The starting design was a nanobody, a small single-domain antibody fragment, modelled against a response regulator from Candidatus Binatus sp. No binding was measured for anything described here: every structure and every effect on binding is a computed prediction. Residues are numbered sequentially along each chain, not by an antibody scheme.

Target sequence: MQSDPEREGPDILVVEDDEDAREALVALLQMKGYHAVPAGNGREALDYLDQASAPELIILDLWMPVMDGWQFRAEQARNPRLAHIPVIVVTALSDRADIDANEVIIKPVDVDRLLTKVDQYCRREPRP
Starting nanobody sequence: QVQLVESGGGLVQAGGSLRLSCAVSGRTPSNSITGWFRQAPGKEREFVATIFKAFELLLYADSVKGRFTISRDTAKNMVFLQMNSLKIEDTALYYCAVLQFRSGADLYDASDYSYWGQGTQVTVSS

Folding the sequences together gives this model.
Amino acid sequence: MQSDPEREGPDILVVEDDEDAREALVALLQMKGYHAVPAGNGREALDYLDQASAPELIILDLWMPVMDGWQFRAEQARNPRLAHIPVIVVTALSDRADIDANEVIIKPVDVDRLLTKVDQYCRREPRP
Amino acid sequence: QVQLVESGGGLVQAGGSLRLSCAVSGRTPSNSITGWFRQAPGKEREFVATIFKAFELLLYADSVKGRFTISRDTAKNMVFLQMNSLKIEDTALYYCAVLQFRSGADLYDASDYSYWGQGTQVTVSS
């Protein structure tokens, strides 16, 4: 219903089930100048995306309750409005081969490396 | 309520290594973040490193990147700082500190950290 302020939508949607970790990552991104919003699992992420302007990037953890990261990616791929949003997956090495994503970053994560990848996908200039 | 005890400091020759430990005791908020700061004589306290639980994110000051490694042992509620390739300019009093995370917190800013240890002295000689 209300999607008028598309220019006020987030740069990044952070999908992570651990509340403390989720809030810390959102705060870090905001310290670096990004507009980031949280979601606690894949279902919450989809619910947010149904009601709000699409972010430029999704940062996604794989192991979550209710709807995990693999299930989220499957739902995202089936929705033409969402399928094009880039996804960075952050995960343990053992899970790397099981997910199709734009980037997969293996823990532990150097903040500078994460932000470099984020910069590659968060663009504020119009596309031709 | 929250107590922090640093250990592992000492005198070491340039190029050497030390491992600092921080034991965190008492009831910490679930959103706590633990990091290391240092203060050289005549200088202000400066950020060294911190570790986030989120995605195991590691943050280092530029001056220590590649030489220092922060890590944690969640079961023992301990945080470590492995210091390699030590330089004379690393001489300082090293503090473990805890930030109760909140929106708008600046992880580089000592004033945002609520709990502090007494510090452990690291002295690097030529």
């Amino acid at each position: 219903m209300q999607s008028d302020p598309e220019r006020e939508g987030p740069d990044i949607l952070v999908v992570e089930d651990d509340e403390d970790a989720r809030e810390a990552l959102v705060a870090l991104l905001q310290m670096k100048g990004y507009h980031a919003v949280p979601a606690g699992n894949g279902r919450e992420a989809l619910d947010y995306l149904d009601q709000a302007s699409a972010p430029e990037l999704i940062i996604l953890d794989l192991w979550m309750p209710v709807m995990d990261g693999w299930q989220f990616r499957a739902e995202q791929a089936r929705n033409p409005r969402l399928a094009h949003i880039p996804v960075i997956v952050v995960t343990a090495l053992s899970d790397r081969a099981d997910i199709d994503a734009n980037e997969v970053i293996i823990k532990p994560v150097d903040v500078d490396r994460l932000l470099t990848k984020v910069d590659q996908y968060c663009r504020r200039e119009p596309r031709p | 309520q929250v107590q922090l005890v640093e250990s592992g400091g000492g005198l070491v020759q340039a190029g050497g290594s030390l491992r600092l430990s921080c034991a965190v005791s008492g009831r910490t908020p679930s959103n706590s973040i633990t990091g290391w700061f240092r203060q050289a004589p005549g200088k202000e306290r400066e950020f060294v490193a911190t570790i986030f639980k989120a995605f195991e994110l590691l943050l280092y000051a530029d001056s220590v990147k590649g030489r220092f490694t922060i890590s944690r042992d969640t079961a023992k509620n301990m945080v470590f700082l492995q210091m390699n390739s030590l330089k004379i300019e690393d001489t300082a009093l090293y503090y473990c500190a805890v930030l109760q995370f909140r929106s708008g917190a600046d992880l580089y800013d000592a004033s945002d950290y609520s709990y502090w240890g007494q510090g452990t002295q690291v002295t690097v000689s030529s």

The parent sat over a mostly nonpolar patch of target helix, including Ala24, Leu25, Ala27 and Leu28, and beside a loop running from Lys107 to Asp110. The binder's second CDR did much of the work. Its Phe52 and Phe55 rested on target side chains, while Glu56 and Leu58 paired backbone to backbone with the target's Val109, Leu58 also reaching Val111. In CDR1, binder Ser30 and Asn31 hydrogen-bonded to target Asp20. In CDR3, binder Phe101 lay against the target's Glu23, Ala24 and Ala27, and binder Leu107 met target Met31. Binder Lys65, in the framework, formed a salt bridge with target Asp112.

The first mutant carried two CDR3 swaps, R102N and S103L, and was predicted to bind about as well as the parent, which was kept. Residue 102 had no lasting target contact with either side chain. Ser103 had only grazed target Gln30, whereas Leu103 lay against target Ala27. Binder Asn31 meanwhile lost its packing against target Asp20, which may have offset that gain.

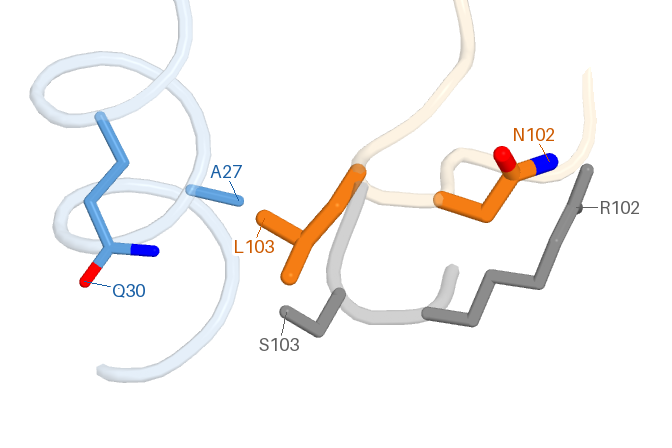
S103L and R102N, with the old side chains in gray, the new ones in orange, and the target's Ala27 and Gln30 in blue. Only one of the repeated predictions is pictured each time, with dashes for its possible hydrogen bonds; the text goes by what most predictions agree on, which may be fewer bonds.

Next came F55L and L57Y in CDR2 with F101Y in CDR3, a mutant predicted to bind worse, so the parent stayed. In the parent, Phe55 touched the target's Leu25, Ile59, Val90 and Lys107 among others, Leu57 touched Val109, and Phe101 touched Glu23, Ala24 and Ala27. The mutant's own placement on the target was too uncertain to read contacts from, so the cause stayed open and no single swap could be blamed.

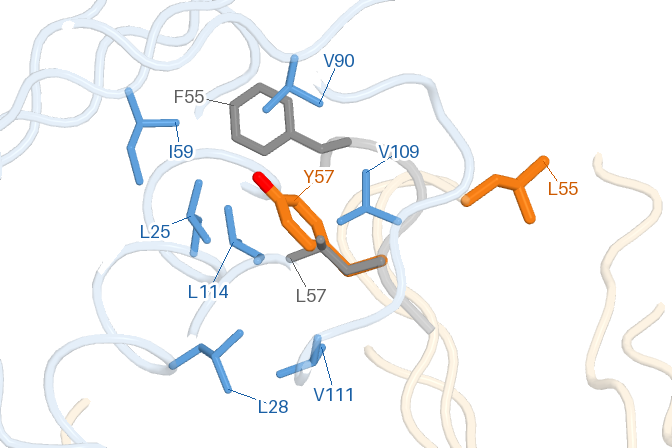
F55L and L57Y, laid onto the earlier design's pose, near target residues including Leu25, Ile59, Val90 and Val109.

L57M, L58V and F101L were then made together, and the trio was predicted to boost binding; this mutant became the new parent. Leu57 had touched only target Val109, but Met57 reached Leu25, Leu28, Val109 and Val111, plausibly because its long, nonpolar side chain suited that greasy surface. Val58 kept its backbone pairing with the target's Val109 and Val111. Leu101 held on to target Ala24 and Ala27 but let go of Glu23. The gain came despite Asn31 losing its contacts with target Asp20, and it belonged to the three swaps jointly.

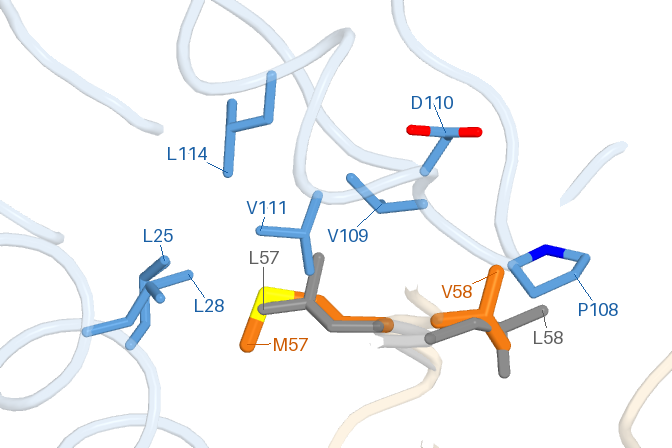
L57M and L58V beside target residues including Leu25, Leu28, Pro108, Val109 and Val111.

With P29S in CDR1 and Q100E in CDR3, the mutant was predicted to bind better and was carried forward. Neither position touched the target before or after. Binder Met57 picked up target Ala24 while Phe52 lost Val111, small shifts that do not explain the improvement.

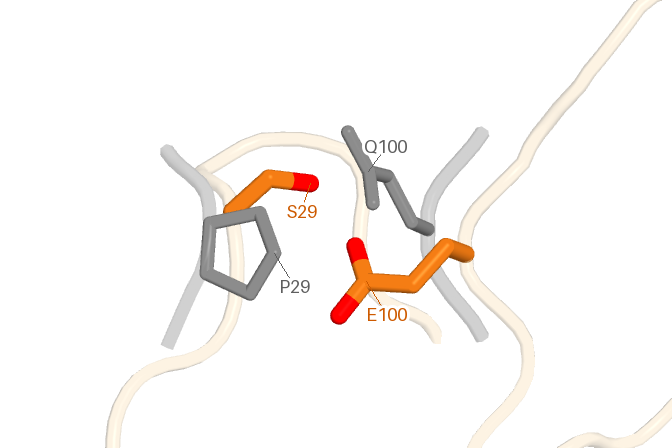
P29S and Q100E, with no target residue close enough to be drawn.

Three neighbors in CDR2 changed next, F55D, M57V and V58M, and the combination was predicted to be severely harmful; the parent was retained. Phe55 had rested on the target's Ala21, Leu25, Val90 and Lys107, and Asp55 kept none of this. Val57 only brushed surfaces that Met57 had covered. Met58 preserved the backbone pairing, and Glu56 even gained a salt bridge with target Lys107. A likely reason for the drop is that a charged side chain and a shorter one replaced larger nonpolar groups on a nonpolar surface, though the swaps were not separated.

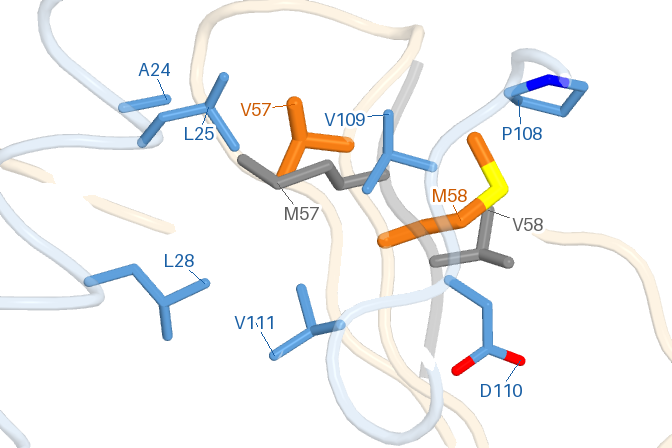
M57V and V58M beside target residues including Leu25, Leu28, Pro108, Val109 and Val111.

I33L in CDR1 joined S103L and A105S in CDR3, and binding was predicted to improve, making this mutant the parent. Residue 33 touched nothing on the target in either form. Leu103 made light contact with target Gln30 and Met31, where Ser103 had made none, and Ser105 kept the slight touch on Met31 that Ala105 had. The extra nonpolar contact from Leu103 may have helped, but the contacts were too faint to settle it.

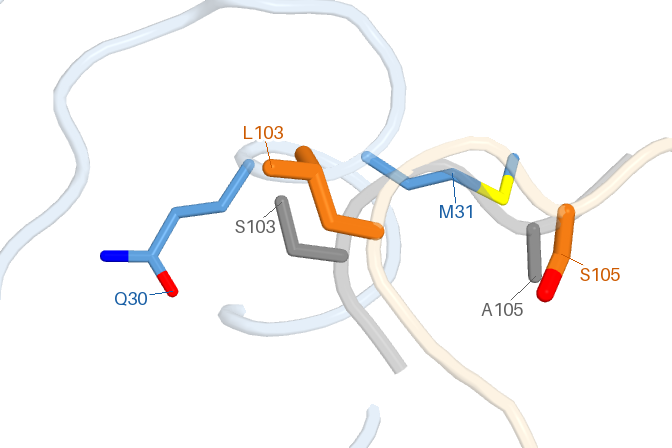
S103L and A105S beside the target's Gln30 and Met31.

N31R in CDR1 and F55L in CDR2 made a mutant predicted to be neither better nor worse, and the parent held its place. The side chain of Asn31 had hydrogen-bonded to the backbone of target Ala24; Arg31 merely skimmed Glu23, Ala24 and Ala27. Leu55 gave up target Lys107 but gained Ala24 and Leu25. With binder Lys65 also losing its salt bridge to target Asp112, gains and losses may have roughly cancelled.

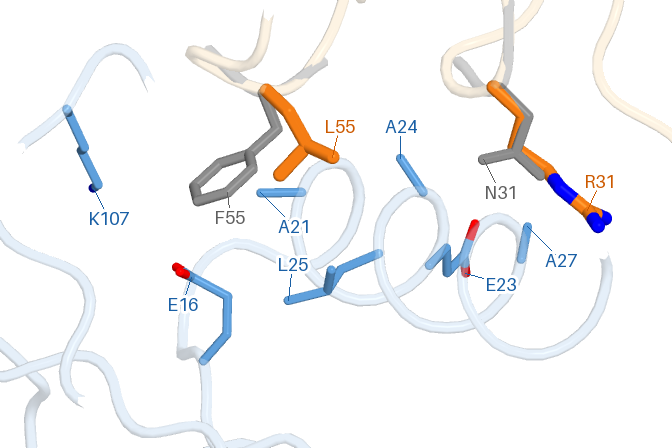
F55L and N31R beside target residues including Ala21, Glu23, Ala24, Leu25 and Lys107.

The same two positions were changed again, this time as N31V and F55M, and the pair was predicted to be helpful; it became the parent. Val31 gave up the hydrogen bond to target Ala24 and lay against Glu23 and Ala27 instead. Met55 kept target Ala21 but not Lys107. The Lys65 salt bridge was lost here too, so nonpolar contact from Val31 may have outweighed it, though F55M could have contributed.

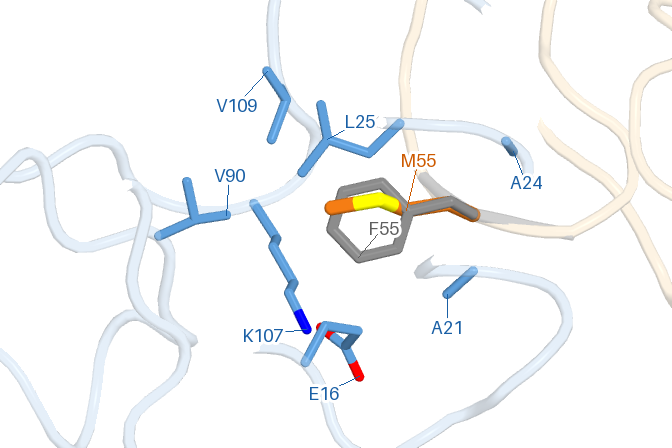
F55M beside target residues including Ala21, Ala24, Leu25, Val90 and Lys107.

T28L, R102N and S114D together were predicted to be harmless but no improvement, leaving the parent in place. Residues 28 and 114 had no target contact in either form, and residue 102 grazed target Met31 both ways. Binder Leu103 gained target Gln30 as Ser105 lost Met31. Swaps so far from firm contact would be expected to matter little.

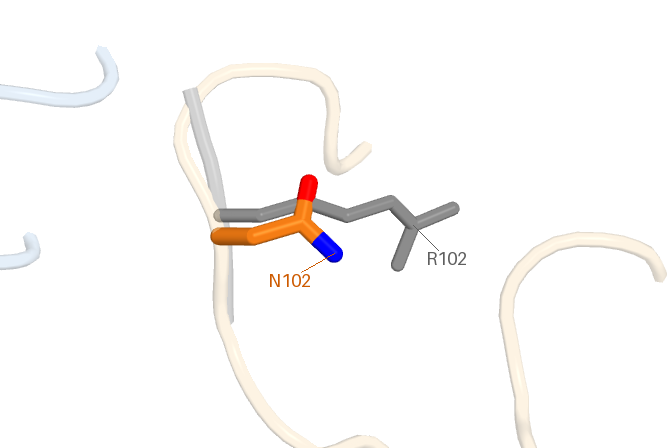
R102N, with no target residue close enough to be drawn.

For E56Q, M57Y and L103W, predicted binding was essentially unchanged, and the parent stayed. Gln56 kept target Pro108 and the backbone pairing with Val109. Tyr57 traded the target's Ala24 and Leu28 for Val111 and Leu114, while Trp103 slipped from Met31 to a light touch on Gln30. The large aromatic ring at 57 apparently found enough nonpolar surface to be tolerated in this setting.

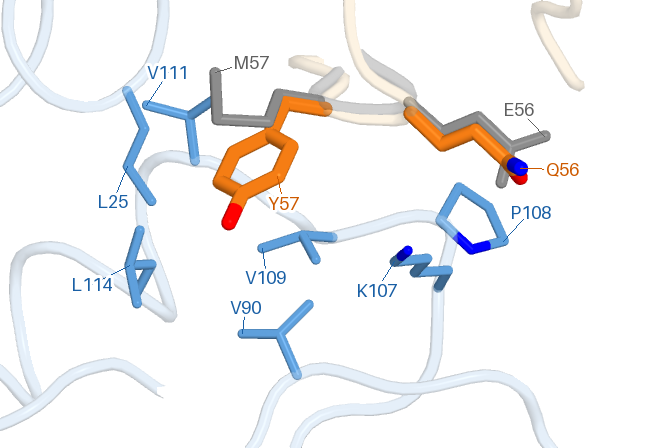
M57Y and E56Q beside target residues including Leu25, Lys107, Pro108, Val109 and Leu114.

F52D in CDR2 and Y108S in CDR3 gave a mutant predicted to bind worse, so the parent was kept. Phe52 had covered target Ala24 and Leu28, and Asp52 only skimmed Ala24. Tyr108 had hydrogen-bonded to target Asp112, and Ser108 made no contact. Binder Met55 and Met57 also lost target contacts. Putting a charge against nonpolar residues probably hurt, but the lost hydrogen bond could have mattered as well.

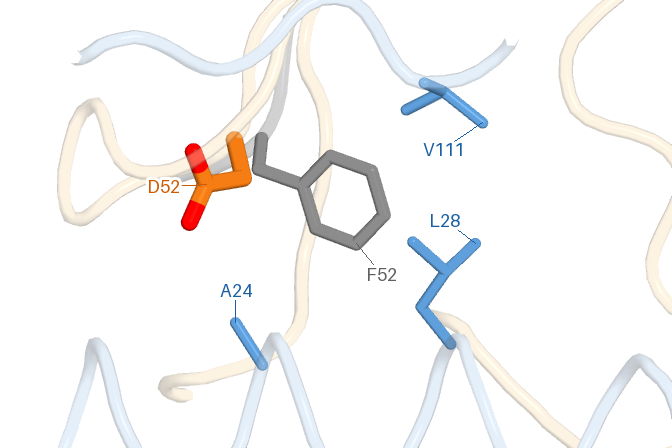
F52D beside the target's Ala24, Leu28 and Val111.

T34V in CDR1 was paired with R102N, with no predicted change in binding; the parent remained. Residue 34 did not touch the target in either form, and Asn102 grazed target Met31 just as Arg102 had. Leu103 gained contact with target Gln30, evidently without benefit.

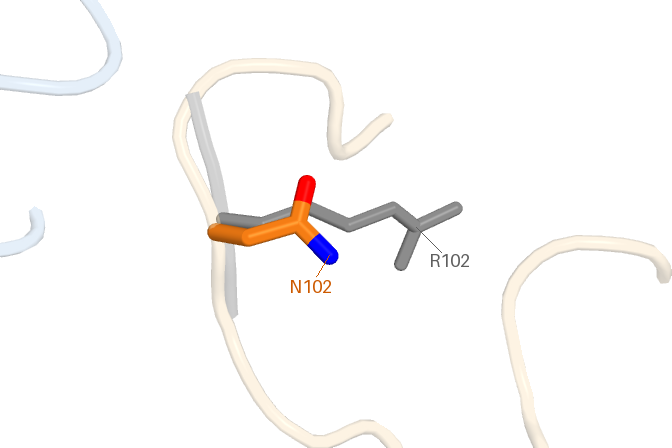
R102N, with no target residue close enough to be drawn.

A110P and S111N, both in CDR3, were likewise predicted to leave binding where it was, and the parent was unchanged. Neither residue met the target before or after, which fits the flat result.

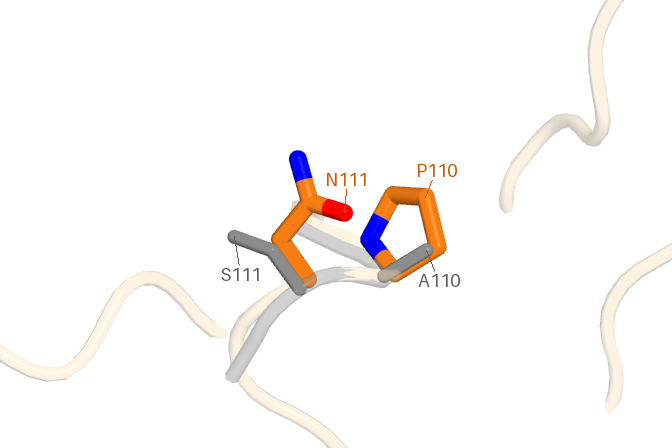
A110P and S111N, with no target residue close enough to be drawn.

A54P in CDR2 was combined with L101I and S105R in CDR3, and this mutant was predicted to bind far worse than the parent, which stayed. All three residues kept their target partners: Asp20 for 54, Ala27 and Met31 for 101, Met31 for 105. Nearby, however, binder Ser30, Val31 and Phe52 lost packing against the target's Asp20, Ala27 and Ala24 respectively. Those losses may have contributed, but the contacts do not explain so large a drop or single out a swap.

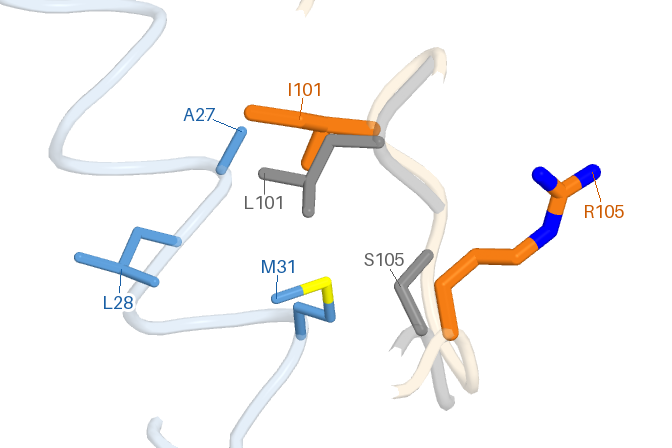
L101I and S105R beside the target's Ala27, Leu28 and Met31.

R102N returned alongside S111N, and the mutant was predicted to match the parent without surpassing it, so the parent stood. Residue 102 again grazed target Met31 in both forms, and 111 touched nothing. Leu103 gained target Gln30 once more, with no visible payoff.

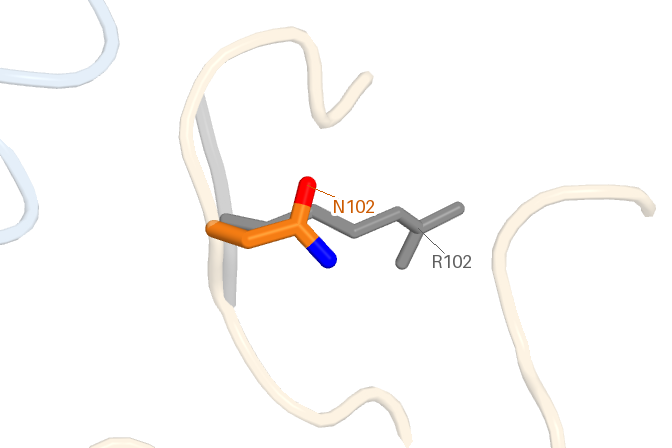
R102N, with no target residue close enough to be drawn.

The best design overall was therefore the mutant that had added N31V and F55M, predicted to bind far better than the starting nanobody. It carried P29S, N31V, I33L, F55M, L57M, L58V, Q100E, F101L, S103L and A105S.

Best nanobody sequence: QVQLVESGGGLVQAGGSLRLSCAVSGRTSSVSLTGWFRQAPGKEREFVATIFKAMEMVLYADSVKGRFTISRDTAKNMVFLQMNSLKIEDTALYYCAVLELRLGSDLYDASDYSYWGQGTQVTVSS

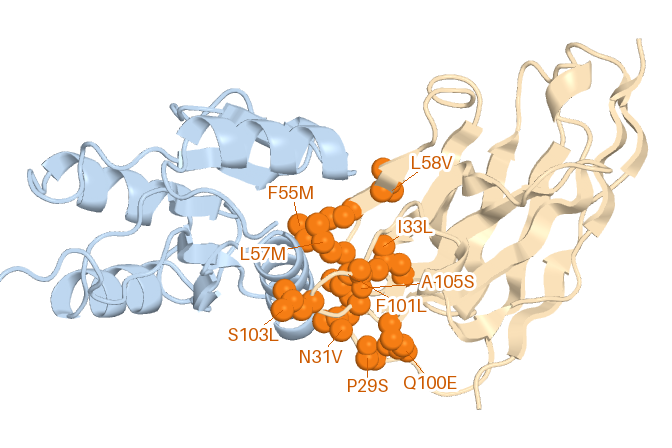
The whole final complex, with the target in pale blue, the binder in pale orange, and side chains that differ from the start as orange spheres.

For this target, the predictions favored a binder with nonpolar side chains over the helix patch. Binder positions 52, 55 and 57 carried much of that contact: Phe at 52, Met at 55 and Met at 57 in the best design. Position 55 also accepted Leu in one neutral pair, and 57 accepted Tyr in one neutral trio, although both swaps had also appeared together in a harmful one. Asp at 52 or 55 occurred only in harmful combinations and was best avoided. Val at 31 and Leu at 101 and 103 extended the nonpolar contact toward target Ala27 and Met31, each arriving in a helpful combination.

Around this core, binder residues 56 and 58 paired through their backbones with the target's 109–111 stretch, so their side chains mattered less to that pairing. Polar partners suited the acidic edge: in the final model, Lys65 formed a salt bridge with target Asp110, Tyr108 hydrogen-bonded to Asp112, and Ser30 hydrogen-bonded to Glu23. The predictions gave reason for caution with Pro at 54, Ile at 101 and Arg at 105, though these were only tested together. Swaps at 28, 34, 102, 110, 111 and 114 brought no predicted gain in the final parent, while the benefit that came with P29S and Q100E remained unexplained.